The most distinctive residue at this site is the serine of the Asp-Ser-Leu motif, where the target, a bacterial acyl carrier protein, normally carries its phosphopantetheine arm. The binder was an antibody Fv, mutated one candidate at a time, with each candidate compared against the parent sequence, meaning the best design up to that point. All structures and outcomes here came from computational prediction, and none was measured in an assay.

Target sequence: MDRSKLLEQVVDVIADTLSVKKEAINEDTNLVDDIQVDSLDMVDLVLAIEQEFGIEIKDEDITPDIKTIKDVVELLEKYLKI

Starting Fv: VH: QVQLQESGPGLVKPSETLSLTCTVSGGSINNFRYQWGWIRQPPGKGLEWIGSINLWRITRYNPSLKSRVTISVDTSKNQFSLKMNSMTAADTAVYYCARLQKLRVRSRGGKLVSAIPYWGQGTLVTVSS VL: QSALTQPPSVSGAPGQRVAISCTGSSANIGAGSDFHWYQQLPRTAPKLLIYGNDDRPSGVPDRFSGSQSGTSASLVITGLQPEDEADYFCQSYNDRTKQVVFGTGTKVTVL

In silico complex, binder last:
């Protein structure tokens, strides 16, 4: 899977989970500052990503440094070995 | 097993700032799965949500209190805190810290719901001149 | 924001059935919201009793049961025991404000 398709899938999952328009989201989009993800939605988002990609993300890998869509994609590249 | 313990002054003068700390033991506060919240209960009355904070420092405050409330986290001490400015007699209450988390509902295919399974013992704060 | 409405008190004899209503509205919560229930024994913190309308945490007896219809919920205690004398709070979520909303509380008295 190339990175462009991975990014598209991540954007689709985030848009669906948070009920935002995917056309307003790109890899530089900040989950907190731009989308304003509230404190209850972050767990739902992580679980939606795990379900979409068939992975189990270690709690220790989910840190405050994960802020943008690009950060999410980079984390997933690690788990998908691409 | 996770345990929550409130600490802070039991008496606050009118117009002063309340500062409470919740110490978490038996688990790390630095975990994306949990949110850390404050709830209060005036004597003989019901429960009022104050607010919460998560790993990303995303806060959600009760709109009626938002202008006076700050919730913060100190991960090095495994603690989170409440500051409430401009205290009045109406703010006299038992203050609870709590852990919010998603739980799976077994009867509905494991649907996730947000509930408050862990509470501190509570600390009475009296506002008196 | 308005609290969920509960009766101030209900009572029953040991072994009887009591029910506690929890009434919300679209103004303070959305339709189809999930409800949770907390038991508060005298001078203690609330304890999660029912979550997700009808699920019981480990250690909660099956004589406690819950249900939901629209913006309202009900807690039922069958086989009422003296130790069930407590305050009971429902809780739900305002999906517009993303806020926790508690009920007004119900005192259960065992006669």
């Amino acid at each position: 899977m190339d990175r462009s398709k991975l990014l598209e899938q991540v954007v689709d999952v985030i848009a669906d989970t948070l009920s935002v328009k995917k056309e307003a989201i790109n890899e530089d989009t900040n989950l907190v500052d731009d989308i304003q993800v509230d404190s209850l939605d972050m767990v739902d988002l992580v679980l939606a990503i795990e379900q979409e990609f068939g992975i189990e993300i270690k709690d220790e890998d989910i840190t405050p440094d994960i802020k943008t869509i690009k950060d999410v994609v980079e984390l997933l590249e690690k788990y998908l070995k691409i | 097993q996770v345990q929550l313990q409130e600490s802070g002054p039991g008496l606050v003068k009118p117009s002063e700032t309340l500062s409470l700390t919740c110490t978490v033991s038996g688990g790390s506060i630095n975990n994306f799965r949990y949110q850390w919240g404050w709830i209060r209960q005036p004597p003989g009355k019901g429960l009022e949500w104050i607010g919460s904070i998560n790993l990303w420092r995303i806060t959600r405050y009760n709109p009626s209190l938002k202008s006076r409330v700050t919730i913060s986290v100190d991960t090095s001490k495994n603690q989170f805190s409440l500051k409430m400015n401009s205290m009045t007699a109406a703010d006299t209450a038992v203050y609870y810290c709590a852990r919010l988390q998603k739980l799976r509902v077994r009867s509905r295919g494991g649907k996730l719901v947000s509930a408050i399974p862990y509470w501190g013992q509570g600390t009475l704060v009296t506002v008196s001149s | 924001q308005s609290a969920l409405t509960q009766p101030p008190s209900v009572s029953g004899a040991p072994g009887q059935r009591v029910a506690i209503s929890c009434t919300g509205s679209s103004a303070n919560i959305g339709a189809g919201s999930d409800f949770h229930w907390y038991q508060q024994l005298p001078r203690t913190a609330p304890k999660l009793l029912i979550y997700g309308n009808d699920d019981r945490p480990s250690g909660v007896p099956d004589r406690f049961s819950g249900s939901q219809s629209g913006t309202s919920a009900s807690l039922v205690i069958t086989g009422l025991q003296p130790e069930d004398e407590a305050d009971y709070f429902c809780q739900s979520y305002n999906d517009r404000t993303k806020q926790v909303v508690f009920g007004t509380g119900t005192k259960v008295t065992v006669l």

Numbering runs sequentially along each chain and follows no antibody scheme. Binder residues are marked VH or VL, and unmarked residues belong to the target.

## Candidate 1: VH Arg106→Glu/Ser114→Ala

This pair of CDR-H3 mutations came out ahead in the prediction and became the parent sequence. VH position 106 had no consistent contact with the target as either residue, and VH position 114 only grazed Leu40 before and after. The contacts therefore did not explain the gain, and neither mutation was tested alone.

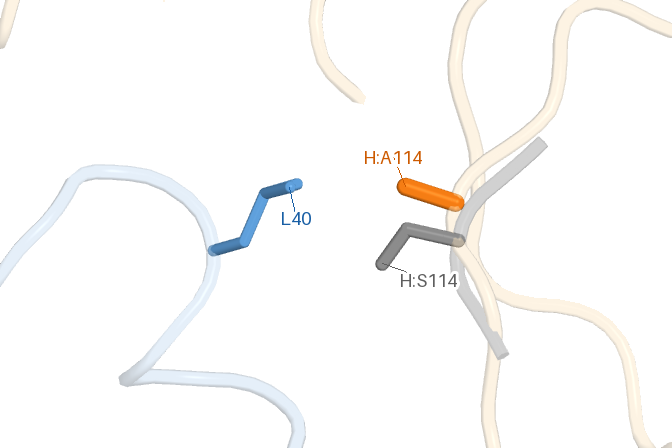
VH Ser114→Ala beside Leu40, with the old side chain in gray, the new one in orange and target residues in blue. These views use one predicted model apiece and draw its polar contacts as dashes; some don't hold up in repeat predictions, and the text doesn't count them.

## Candidate 2: VH Phe32→Ile/Lys102→Tyr

The double mutant was far inferior by the score. In the parent, VH Phe32 of CDR-H1 lay against Val43, Val46, Asp59 and Ile62, while VH Lys102 of CDR-H3 touched Leu40 and formed a salt bridge with Asp44. The mutant could not be placed reliably on the target, leaving no new contacts to interpret. Losing an aromatic anchor and a charge pair together may have been too costly.

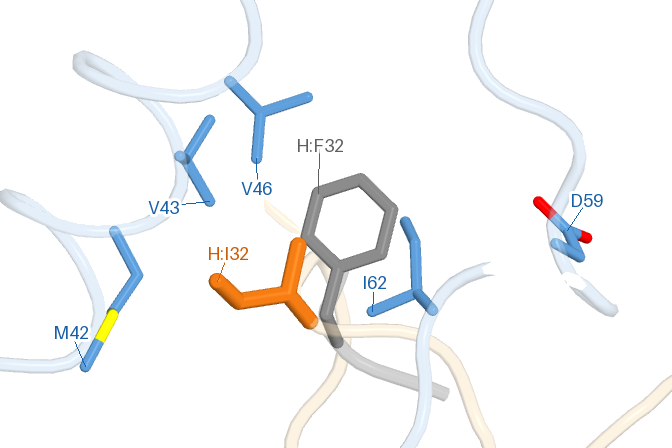
VH Phe32→Ile, shown with Met42, Val43, Val46, Asp59 and Ile62.

## Candidate 3: VH Leu55→Tyr

Tyrosine at this CDR-H2 position was predicted to bind worse. It kept the leucine's contacts with Thr63 and Pro64 and added hydrogen bonds to Ser39 and the Ile62 backbone. However, VH Arg33 lost its packing against Asp59, VH Trp56 lost Ile62, and VH Gln35 lost a hydrogen bond to Ser39. The bulky ring probably made room for itself at its neighbours' expense.

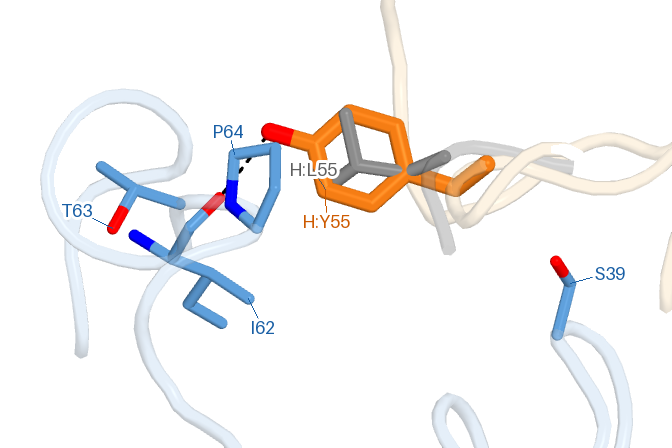
VH Leu55→Tyr among Ser39, Ile62, Thr63 and Pro64.

## Candidate 4: VH Ile58→Val

Shortening this CDR-H2 side chain left the prediction about level, so the parent sequence stayed. Valine rested against Val32 as isoleucine had. Both are branched and hydrophobic, and the extra carbon apparently contributed little.

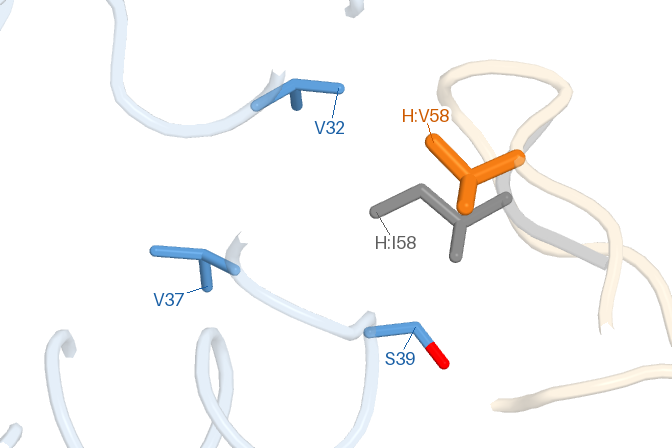
VH Ile58→Val near Val32, Val37 and Ser39.

## Candidate 5: VH Arg33→Tyr/Ile58→Tyr

With both tyrosines, the Fv underperformed by a wide margin in silico. VH Tyr33 in CDR-H1 touched Val43 and Asp59 but could not replace the arginine's salt bridge to Asp59. VH Tyr58 left Val32 and merely brushed Gln36. Although VH Leu100 picked up Leu40, VH Phe32 lost Val43 and Asp59, and VH Leu55 lost Thr63. The disruption spanned both loops and could not be assigned to either mutation.

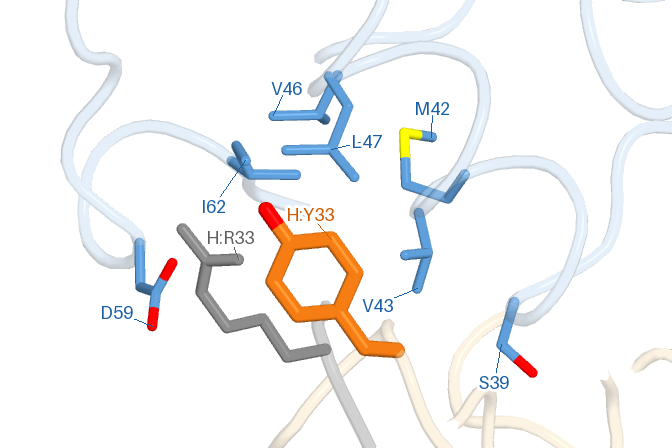
VH Arg33→Tyr with Val43, Asp59 and the surrounding target residues.

## Candidate 6: VH Arg104→Asn

The score was essentially unchanged by this CDR-H3 mutation, and it was not kept. The arginine had only skimmed Leu47, and the asparagine made no lasting contact. A positive charge with no acidic partner seemed dispensable, even against so acidic a target.

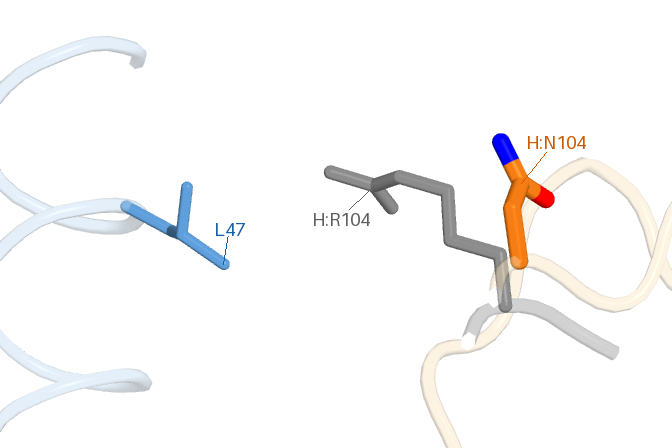
VH Arg104→Asn in relation to Leu47.

## Candidate 7: VH Asn30→Ser

Serine here came out roughly even with the parent sequence, which was retained. The CDR-H1 asparagine had been at the fringe of Pro64, and the shorter serine had no regular partner. VH Trp56 also lost its contact with Val32, at no evident cost.

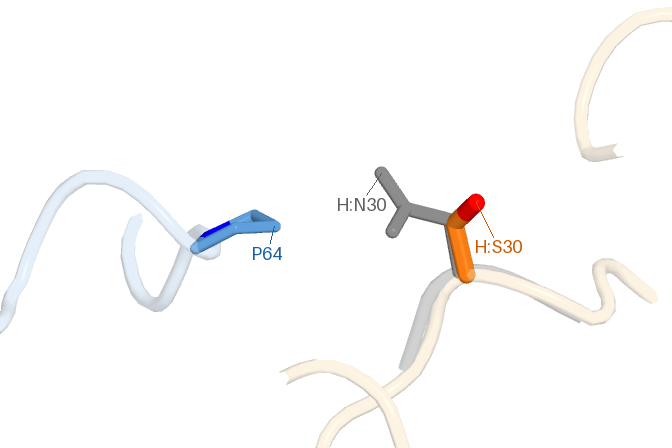
VH Asn30→Ser next to Pro64.

## Candidate 8: VH Leu55→Ile/Lys102→Tyr

This combination came out behind in the prediction. VH Ile55 still met Thr63 and Pro64. VH Tyr102 lay against Leu40 and Val43 and hydrogen-bonded to the Leu40 backbone, but the salt bridge to Asp44 was gone. Elsewhere, VH Ile58 gained Asp38 and VH Gln35 lost its bond to Ser39.

The missing charge pair was a plausible cause, though the branching of isoleucine could also have mattered. Since VH Tyr102 allowed a defined complex here, the heavier loss in candidate 2 may have involved VH Ile32.

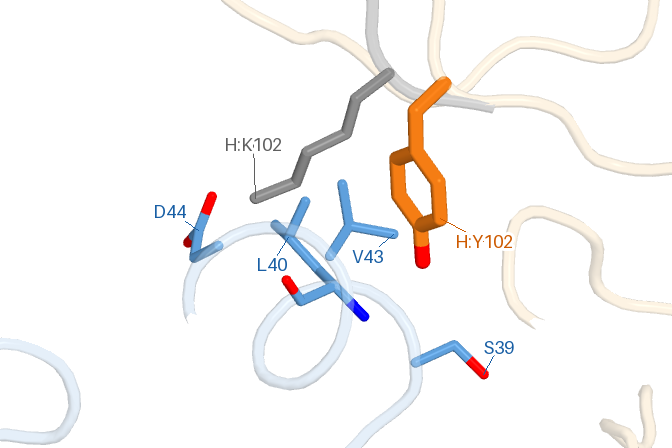
VH Lys102→Tyr alongside Ser39, Leu40, Val43 and Asp44.

## Candidate 9: VH Asn54→Asp

This single CDR-H2 mutation was predicted to bind far better, and it was carried forward. Asparagine had simply rested against Ser39, whereas aspartate also hydrogen-bonded to its backbone. Ser39 begins a helix, where exposed backbone NH groups and the helix dipole favor a negative charge, which probably explains why a carboxylate suited this spot on an otherwise acidic protein.

The surroundings closed in too: VH Trp56 gained Ser39, VH Ile58 gained Asp38 and VH Leu100 gained Leu40. VH Gln35 again lost its bond to Ser39, so that bond was unlikely to be essential.

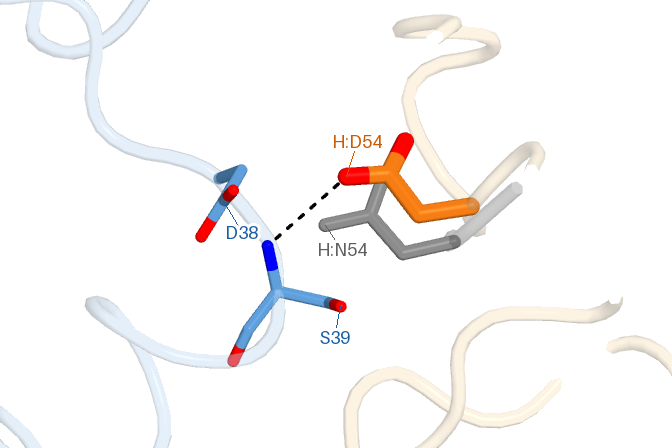
VH Asn54→Asp beside Asp38 and Ser39.

## Candidate 10: VH Arg33→Phe

Phenylalanine performed about as well as arginine in silico and was not adopted. It gave up the Asp59 salt bridge, kept contact with Val43 and Asp59, and reached Ile62. VH Phe32 shifted from Met42, Val43 and Val46 toward Thr63 and Pro64, while the VH Tyr34 backbone bonded to Ser39. The new contacts may have offset the lost ones, and the salt bridge alone now looked a weak explanation for candidate 5.

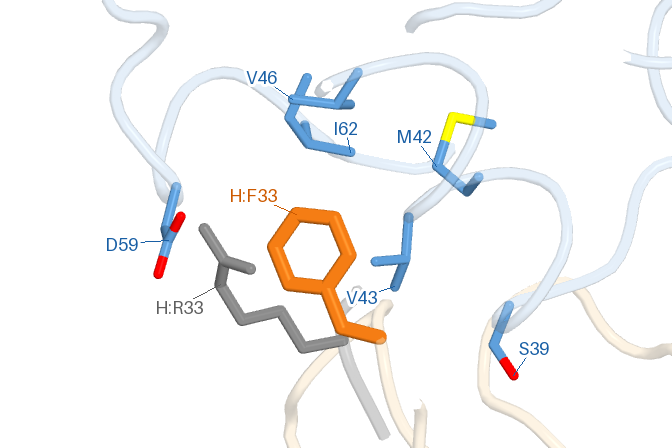
VH Arg33→Phe with Val43, Asp59, Ile62 and nearby target residues.

## Candidate 11: VH Phe32→Arg/Arg60→Tyr

Together these mutations fell far behind in the prediction. VH Arg32 formed a salt bridge with Asp59 and kept Val46 and Ile62, but lacked the ring's contacts with Met42 and Val43. In CDR-H2, VH Tyr60 touched Asp38 without the arginine's salt bridge.

VL Tyr93 and VL Lys98 engaged Asp38 with a hydrogen bond and a salt bridge, respectively, yet VH Arg33 lost packing with Asp59, VH Leu55 with Thr63, and VH Trp56 with Ile62. The new polar bonds apparently could not make up for the lost packing, though either mutation could have been responsible.

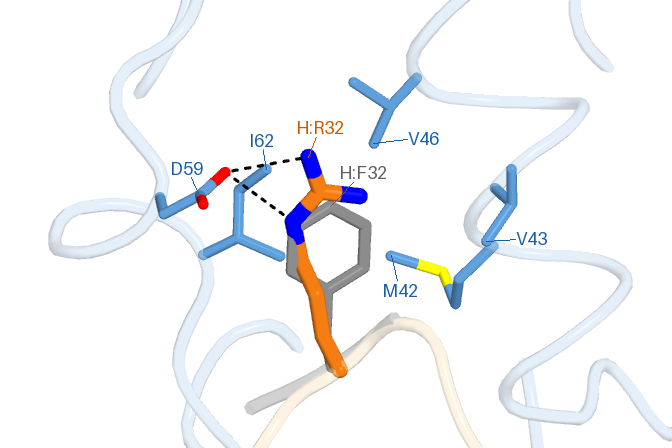
VH Phe32→Arg facing Met42, Val43, Val46, Asp59 and Ile62.

## Candidate 12: VH Phe32→Leu/Gln35→Tyr

This CDR-H1 pair was predicted to bind much worse. VH Leu32 sat against Ile62, Thr63 and Pro64, with backbone hydrogen bonds to Ser39 and Ile62, leaving the phenylalanine's place at Met42, Val43, Val46 and Asp59. VH Tyr35 kept the glutamine's hydrogen bond to Asp38 and its contact with Leu40.

Despite gains elsewhere, including VH Asn30 reaching Pro64, VH Leu55 lost Thr63 and VH Trp56 lost Ser39 and Ile62. The smaller leucine or the larger tyrosine could have caused this rearrangement.

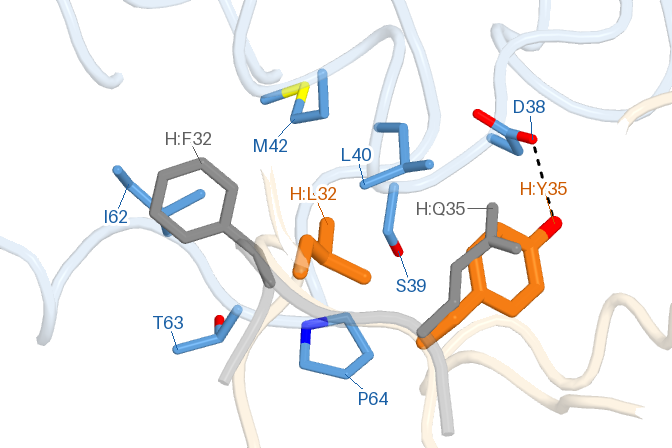
VH Phe32→Leu/Gln35→Tyr with Asp38, Ser39, Leu40, Met42, Ile62, Thr63 and Pro64.

## Candidate 13: VH Gln101→Glu

Adding this charge to CDR-H3 made no real difference to the score, and the parent sequence stood. Both side chains had only marginal contact with Leu40. Unlike VH Asp54, the new carboxylate found no hydrogen-bond partner on the target, suggesting that placement mattered more than charge alone.

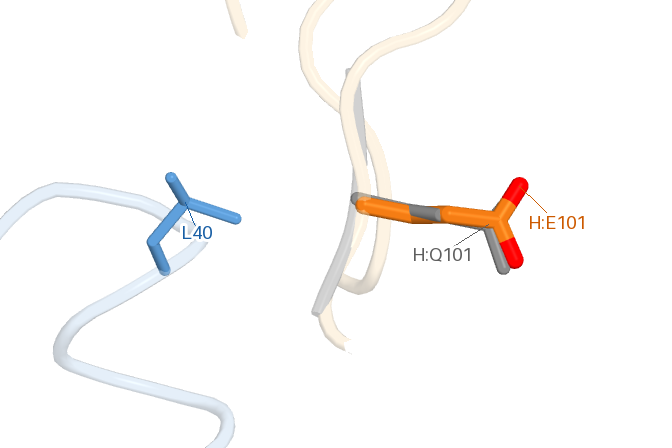
VH Gln101→Glu near Leu40.

## Candidate 14: VH Gln35→Ile

The isoleucine variant roughly tied with the parent in the prediction and was set aside. It exchanged the hydrogen bond to Asp38 for packing along Asp38, Ser39 and Leu40. VH Asp54 and the VH Phe32 backbone gained hydrogen bonds to Ser39, and VH Trp56 reached Lys67, which may have balanced the loss.

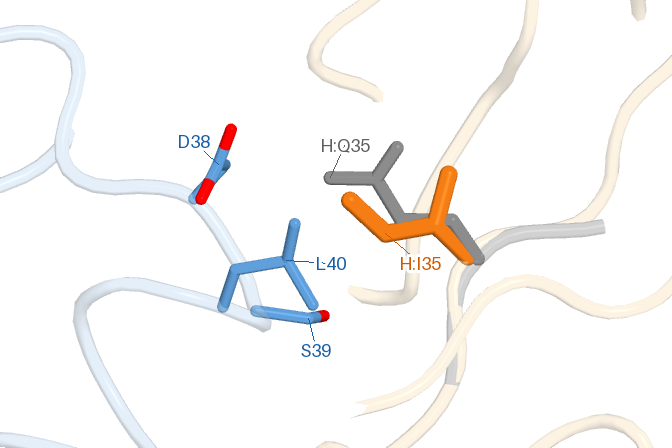
VH Gln35→Ile along Asp38, Ser39 and Leu40.

## Candidate 15: VH Leu55→Met

Methionine outperformed leucine in silico and was kept. It covered the same Thr63 and Pro64, so the visible gains lay next door: VH Trp56 added a hydrogen bond to the Pro64 backbone and contact with Lys67, and the VH Tyr34 backbone bonded to Ser39. A flexible, unbranched chain may have let the neighbours settle in a way that leucine, isoleucine and tyrosine did not.

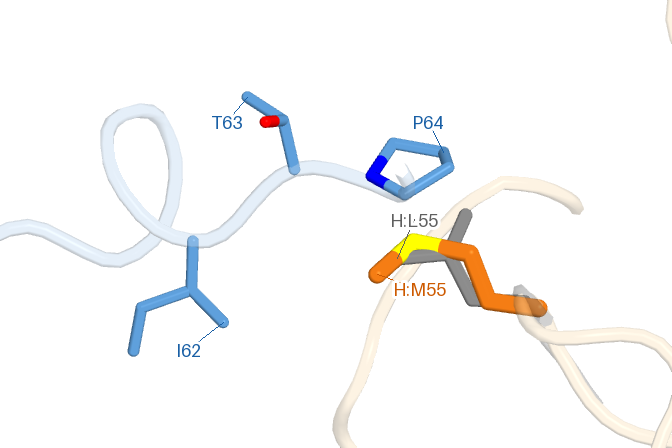
VH Leu55→Met beside Ile62, Thr63 and Pro64.

## The resulting Fv and the target's preferences

The best design was candidate 15, carrying VH Asn54→Asp/Leu55→Met/Arg106→Glu/Ser114→Ala. It was far superior to the starting Fv by the score, and its interface was predicted with confidence.

Final Fv: VH: QVQLQESGPGLVKPSETLSLTCTVSGGSINNFRYQWGWIRQPPGKGLEWIGSIDMWRITRYNPSLKSRVTISVDTSKNQFSLKMNSMTAADTAVYYCARLQKLRVESRGGKLVAAIPYWGQGTLVTVSS VL: QSALTQPPSVSGAPGQRVAISCTGSSANIGAGSDFHWYQQLPRTAPKLLIYGNDDRPSGVPDRFSGSQSGTSASLVITGLQPEDEADYFCQSYNDRTKQVVFGTGTKVTVL

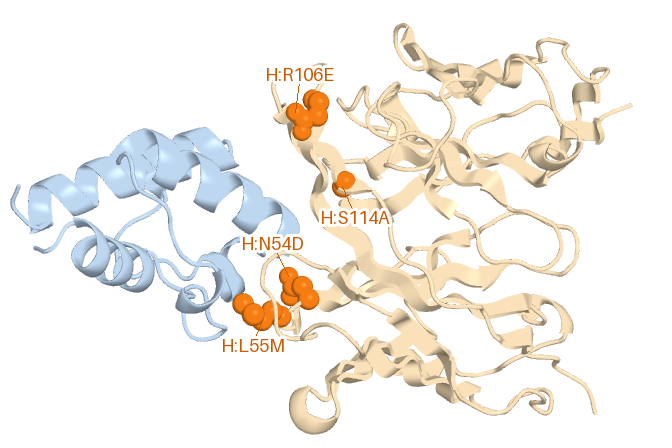
The whole final complex, with the target in pale blue, the binder in pale orange and side chains that differ from the start as orange spheres.

The predictions favored an aspartate at VH 54 for the Ser39 backbone and a flexible hydrophobic residue at VH 55 over Thr63 and Pro64. Aromatic rings supplied the broadest packing. VH Phe32 covered Met42, Val43, Val46 and Ile62, and every candidate replacing it did far worse, although each carried a second mutation. VH Trp56, never mutated, spanned Val32, Met42 and the loop from Ile62 to Lys67. Leu40 was met by VH Leu100 and VL Tyr93, and Leu47 by VH Leu112.

Around this core, the models favored basic residues with specific acidic partners: VH Lys102 with Asp44, VH Arg60 with Asp38 and VL Lys98 with Asp41, though none was tested alone. There was more freedom at VH 33 (Arg or Phe), VH 35 (Gln or Ile), VH 58 (Ile or Val) and the peripheral VH 30, 101 and 104. The predictions argued against a bulky ring at VH 55, against tyrosines at both VH 33 and 58, and against extra polar bonds gained at the cost of the packing around VH Phe32 and VH Trp56.